Designing a minibinder against a MazG-like protein

The target is a MazG-like family protein from Clostridiaceae: MFSSDELNILDNIKLIENYKAFLLSSVADLFTSMAKGNKSSTDEIIDELSEIIILSYMLGRRLGISFSEIDDKIVKKLKLGLLKEETDTQYQDCAKLISYIKEGREV

The starting binder is: SEERGREKARALGEAAERFDDETRRALLAASEDALAGQERLYGGNAPPRVAEIMIFLRVLIRLLREQ

This is the structural model for those sequences.
């Protein structure tokens, strides 16, 4: 018979292994949709991108990393990207995503 | 489905032909680790979603090893 702590540890291990496999599968789903070109919809791409993002946060949480720690690191990486931008498009995309994360996600 | 698992393995495997060697090796190692994890968790008792993913991983690993 397992204690409550042992059951939580076993659940956590299962989730981590599943999230790892699900993440690879979701990237493959995205690549499948992109390979179809104009035969795939924007909605399919949004669905696949959103799943990758969700799995990334959920995997992080199972590894002891809070959602805010991930967001803080994302912003730091984007700020470094502004210093290393290769094109004006890449620079503006980084700036827009920083603003979105810091201001848009509170709602 | 078994067909869907093979289809997406081919899509990602084809994309991987354009990856540099370091990225391709990392993908292979991650895929091998993920398959081993699913086999330990489920063995022959995988639910349909996991069974599809295991087929996807097996085919992808084969394709990556051929590159």
């Amino acid at each position: 018979m397992f204690s409550s702590d042992e059951l939580n540890i076993l659940d956590n291990i299962k989730l981590i292994e599943n999230y790892k496999a699900f993440l690879l599968s979701s990237v493959a789903d995205l690549f499948t949709s992109m390979a179809k070109g104009n035969k795939s919809s924007t909605d399919e791409i949004i669905d696949e991108l959103s799943e990758i993002i969700i799995l990334s946060y959920m995997l992080g949480r199972r590894l002891g990393i809070s959602f805010s720690e991930i967001d803080d690191k994302i912003v730091k990486k984007l700020k470094l990207g502004l210093l290393k931008e290769e094109t004006d498009t890449q620079y503006q995309d980084c700036a827009k995503l920083i603003s979105y994360i810091k201001e848009g996600r509170e709602v | 489905s078994e067909e869907r698992g093979r289809e997406k393995a081919r899509a990602l495997g084809e994309a991987a032909e354009r990856f540099d060697d370091e990225t391709r090796r990392a993908l292979l190692a991650a895929s091998e680790d993920a398959l081993a994890g699913q086999e330990r968790l489920y063995g022959g008792n995988a639910p349909p979603r996991v069974a599809e993913i295991m087929i996807f991983l097996r085919v992808l690993i084969r394709l990556l090893r051929e590159q």

All structures and binding outcomes here are predicted by computation, and none comes from an experiment.

What happens when the binder has proline in place of Asp20, aspartate in place of Gly44 and threonine in place of Ile53? The first two sit in loops without steady target contact, while Ile53, in helix 3, touches target Ala21, Phe22 and Ser25. The variant roughly ties in silico, so the starting design remains the parent, the best design so far and the basis of the next trial. Thr53 keeps only the Ala21 contact, but binder Val50 picks up target Phe22, perhaps compensating.

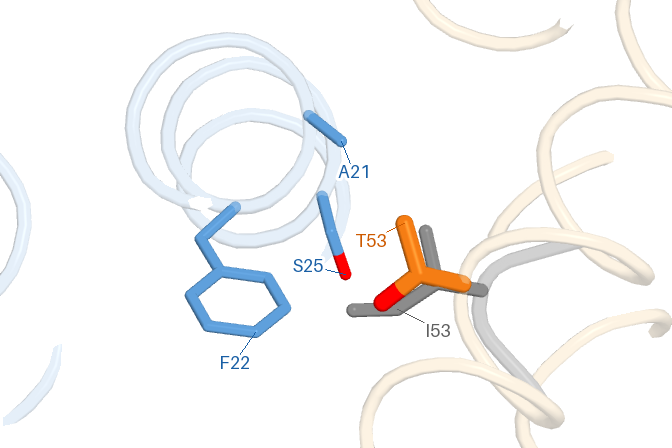
Threonine (orange) in place of Ile53 (gray), with target Ala21, Phe22 and Ser25 (blue). These views use one predicted model apiece and draw its polar contacts as dashes; a bond that most other predictions lack is treated as absent in the text.

How does valine in place of Ala11 fare? This helix 1 alanine rests against target Thr32. The substitution outperforms the parent in silico and is kept. Val11 reaches target Phe31 as well as Thr32, suggesting that its branched side chain covers more nonpolar surface.

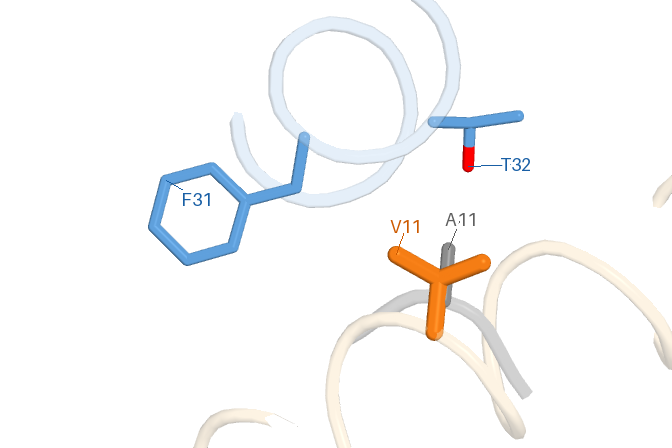
Valine in place of Ala11, with target Phe31 and Thr32.

What about arginine in place of Ala34 and tyrosine in place of both Arg40 and Phe56? In helix 2, Ala34 touches target Ala21 and Arg40 forms a salt bridge with target Glu17, while Phe56 in helix 3 lies against target Leu24, Ser25 and Ala28. The variant greatly underperforms in silico and is dropped. It cannot be placed reliably on the target. Crowding at position 34 or a buried hydroxyl at 56 could be responsible.

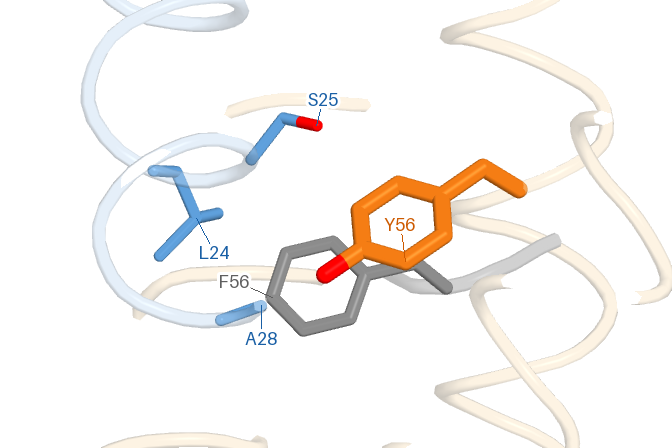
Tyrosine in place of Phe56, with target Leu24, Ser25 and Ala28.

What does tyrosine in place of Lys8 do? From helix 1, the lysine hydrogen-bonds to target Ser25, touches Ala28 and forms a salt bridge with Asp29. This substitution alone underperforms by a wide margin in silico, and the parent stays. No dependable complex emerges, plausibly because a rigid, neutral ring cannot replace a flexible positive side chain beside an aspartate.

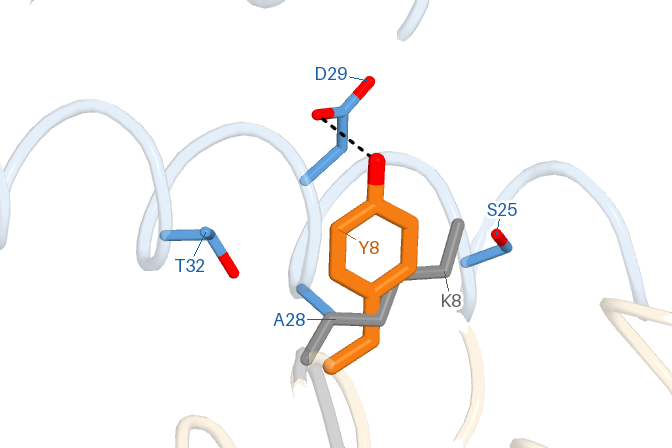
Tyrosine in place of Lys8, with target Ser25, Ala28, Asp29 and Thr32.

What follows from valine in place of Leu12 and alanine in place of Leu41? Leu12 in helix 1 meets target Ala28 and Phe31, and Leu41 in helix 2 meets target Lys14 and Glu17. In silico the pair underperforms heavily and is discarded. The binder's placement becomes uncertain. Both side chains are shorter, so either may leave a gap in the packing.

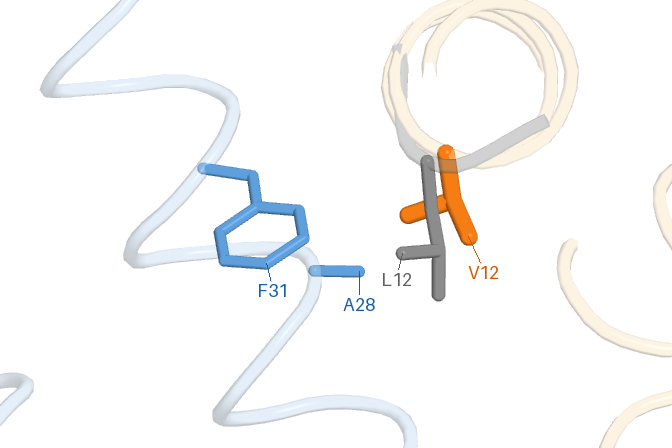
Valine in place of Leu12, with target Ala28 and Phe31.

How do alanine in place of Gly13, phenylalanine in place of Leu41 and threonine in place of Ile53 fare together? Gly13 in helix 1 has no steady partner, Leu41 touches target Lys14 and Glu17, and Ile53 touches target Ala21, Phe22 and Ser25. This design outperforms the parent in silico and replaces it. Phe41 lies against target Ile13 and Lys14, and Thr53 against Ala21 and Phe22. Binder Tyr42 and Val50 gain target Lys14 and Phe22, respectively. The ring may improve packing and alanine may steady the helix, but neither effect is isolated.

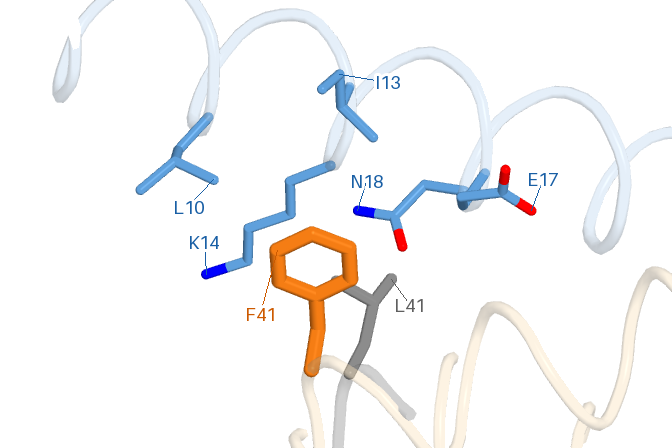
Phenylalanine in place of Leu41, with target Leu10, Ile13, Lys14, Glu17 and Asn18.

What comes of proline in place of Asp20 with tyrosine in place of Arg40? Asp20 has no lasting target contact, and Arg40 now only grazes target Glu17. The pair outperforms in silico and is carried forward. Neither new residue holds a contact, although binder Phe41 gains target Glu17. The effect may be indirect, perhaps through a stiffer loop.

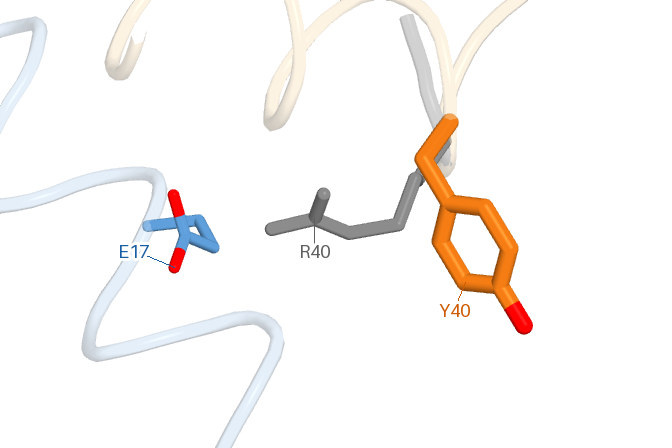
Tyrosine in place of Arg40, with target Glu17.

What about tryptophan in place of Phe19 and leucine in place of Gln38? Phe19, in a loop, brushes target Phe31. Gln38 in helix 2 touches target Ala21 and hydrogen-bonds to target Asn18 and the Glu17 backbone. The variant underperforms in silico and is set aside. Trp19 still only brushes Phe31, while Leu38 keeps Ala21 but loses the hydrogen bonds, which is the likelier cost.

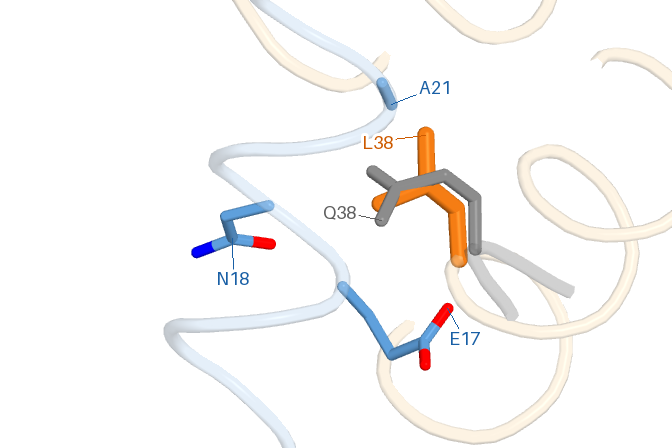
Leucine in place of Gln38, with target Glu17, Asn18 and Ala21.

What happens with glutamate in place of both Arg6 and Arg62, and phenylalanine in place of Leu60? Arg6 is in helix 1, the others are in helix 3, and none steadily touches the target. Outperforming in silico, this variant becomes the parent. The new residues also lack steady contacts, but binder Arg4 gains a salt bridge with target Glu48, Phe19 settles against target Phe31, and Thr53 reaches target Ser25. Altered charge or helix packing might adjust the fit, though the contacts do not show how.

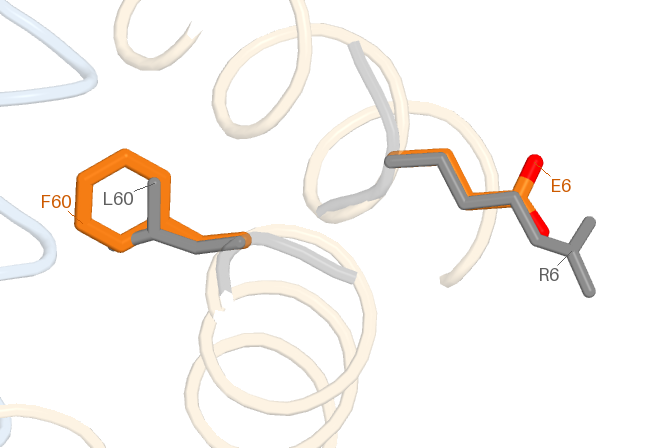
Glutamate in place of Arg6 and phenylalanine in place of Leu60, with no target residue near enough to draw.

How does the binder take tryptophan in place of Leu12 and tyrosine in place of both Gln38 and Arg49? Leu12 touches target Ala28 and Phe31, and Gln38 engages target Asn18 and Ala21. Arg49 in helix 3 leans on target Phe22 and pairs with Glu51. The design underperforms sharply in silico and is dropped. No reliable arrangement is predicted, possibly because the added rings crowd the interface.

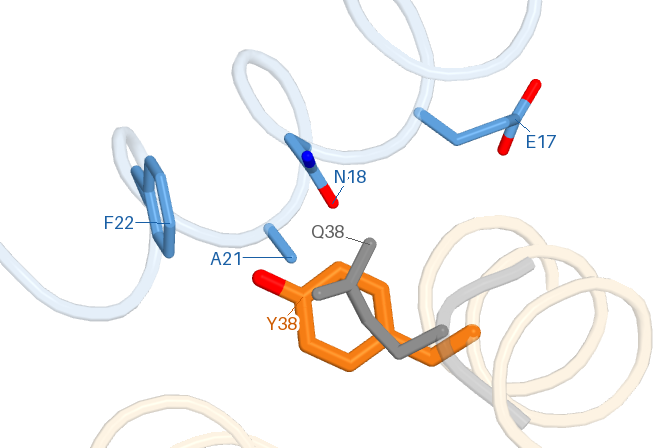
Tyrosine in place of Gln38, with target Glu17, Asn18, Ala21 and Phe22.

What of lysine in place of Arg4, leucine in place of Gln38 and tyrosine in place of Phe41? Arg4 in helix 1 bridges target Asp29 and Glu48, Gln38 hydrogen-bonds to target Asn18, and Phe41 covers target Ile13, Lys14 and Glu17. The parent far outperforms this variant in silico and stays. Tyr41 keeps the same partners, but Lys4 has no steady contact and Leu38 touches only target Ala21. Lost polar interactions are the probable cause.

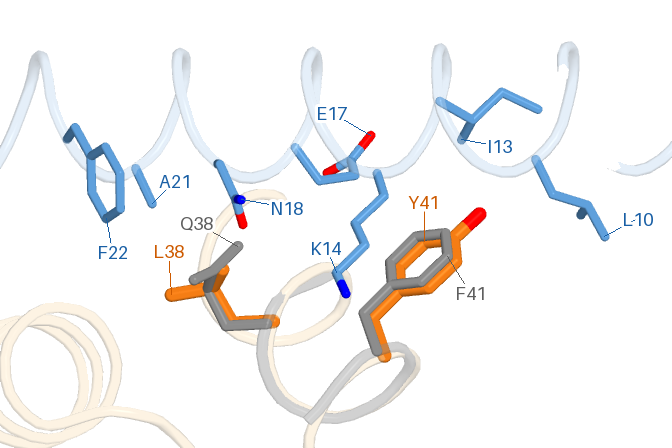
Tyrosine in place of Phe41 and leucine in place of Gln38, with target residues including Ile13, Lys14, Glu17, Asn18 and Ala21.

What does glutamine in place of Arg49 do? The arginine touches target Phe22 and forms a salt bridge with Glu51. The result is about level in silico, so the parent is retained. Gln49 keeps Phe22, which binder Thr53 now also touches, but loses the salt bridge. That charge pair therefore seems dispensable.

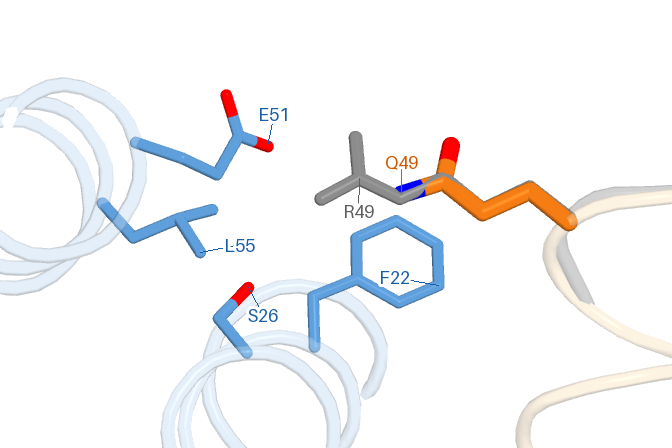
Glutamine in place of Arg49, with target Phe22, Ser26, Glu51 and Leu55.

How do isoleucine in place of Glu7, phenylalanine in place of Ala15 and tryptophan in place of Phe41 fare? In helix 1, Glu7 pairs with target Lys36 and Ala15 touches target Phe31, while Phe41 in helix 2 covers target Ile13, Lys14 and Glu17. The combination greatly underperforms in silico and is discarded. Trp41 adds target Leu10, but Ile7 has no steady partner, and Phe15 touches Phe31 while binder Phe19 loses it. The missing salt bridge or crowding near Phe31 may be to blame.

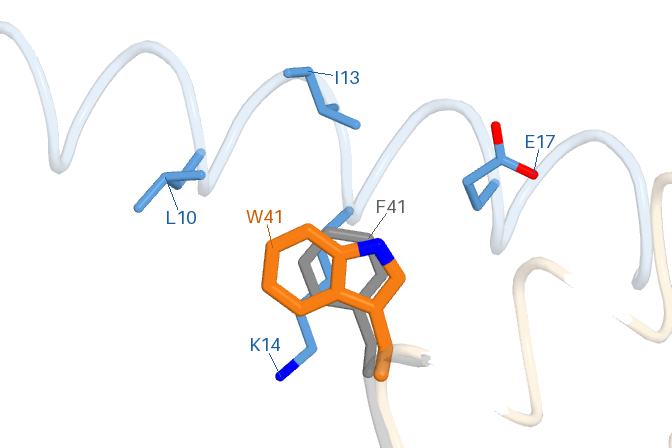
Tryptophan in place of Phe41, with target Leu10, Ile13, Lys14 and Glu17.

What follows from alanine in place of Leu27, glycine in place of Ala30 and arginine in place of Tyr42, all in helix 2? The first two skim target Leu24, while Tyr42 lies against target Lys14 and hydrogen-bonds to Asn18. In silico the variant underperforms severely, leaving the parent unchanged. Its position on the target is unresolved. The smaller residues may destabilize the fold, and arginine may be repelled by Lys14.

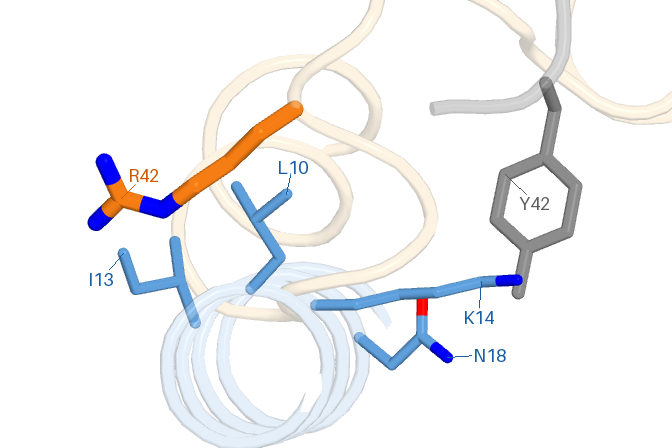
Arginine in place of Tyr42, overlaid on the parent's pose, with target Leu10, Ile13, Lys14 and Asn18.

What about alanine in place of both Val11 and Phe56, with serine in place of Ala15? Val11 touches target Phe31 and Thr32, Ala15 shares Phe31, and Phe56 covers target Leu24, Ser25 and Ala28. This design underperforms by a large margin in silico and is dropped. Ser15 still touches Phe31, but Ala11 keeps only Thr32 and Ala56 has no steady contact. Binder Leu57 picks up target Leu24, while Arg4 loses target Glu48 and Phe19 loses Phe31. Reduced nonpolar packing is a likely explanation.

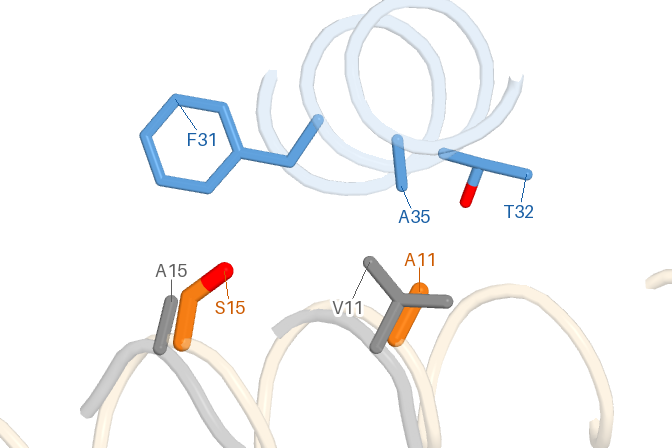
Alanine in place of Val11 and serine in place of Ala15, with target Phe31, Thr32 and Ala35.

What happens with isoleucine in place of Ala15, tryptophan in place of Phe41 and proline in place of Val50? Ala15 meets target Phe31, Phe41 meets target Ile13, Lys14 and Glu17, and Val50 meets target Phe22. The variant strongly underperforms in silico and is not kept. No trustworthy complex is predicted. The larger side chains may not fit, or proline may distort helix 3.

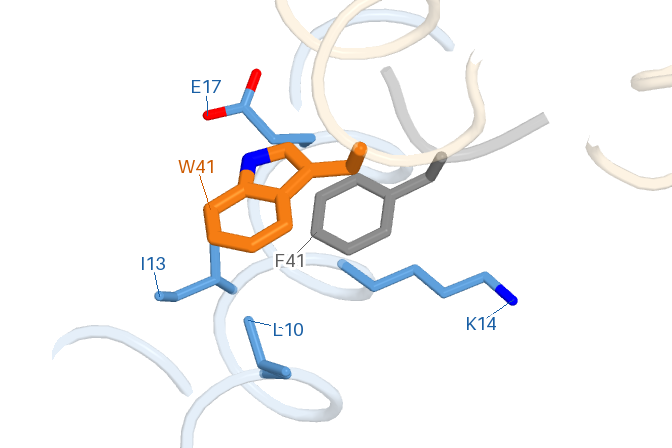
Tryptophan in place of Phe41, overlaid on the parent's pose, with target Leu10, Ile13, Lys14 and Glu17.

The best design carries Glu6, Val11, Ala13, Pro20, Tyr40, Phe41, Thr53, Phe60 and Glu62, and it far outperforms the starting binder in silico. Its sequence is: SEERGEEKARVLAEAAERFPDETRRALLAASEDALAGQEYFYGGNAPPRVAETMIFLRVFIELLREQ

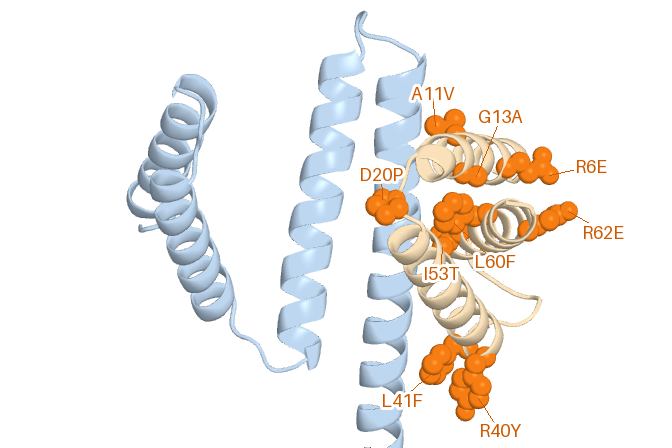
The final complex, with the target pale blue, the binder pale orange and side chains that differ from the start as orange spheres.

The predictions favor a binder with closely fitted nonpolar side chains: Val11, Leu12, a small Ala15 and Phe19 around target Phe31, Phe56 over target Leu24, Ser25 and Ala28, and Phe41 against target Ile13, Lys14 and Glu17. They also favor polar partners beside these patches, with Lys8 and Arg4 facing target Asp29, and Gln38 and Tyr42 hydrogen-bonding to target Asn18. At binder position 49, arginine and glutamine serve about equally against target Phe22. Only positions 8, 11 and 49 are tested alone, so the other preferences are less certain.

Substitutions away from the interface can accompany predicted gains. Within it, the predictions disfavor trading Lys8 for tyrosine, and they disfavor combinations that remove the hydrogen bonding of Gln38, add bulk at binder positions 12, 15 or 34, or shrink the nonpolar side chains at 11, 12, 41 or 56.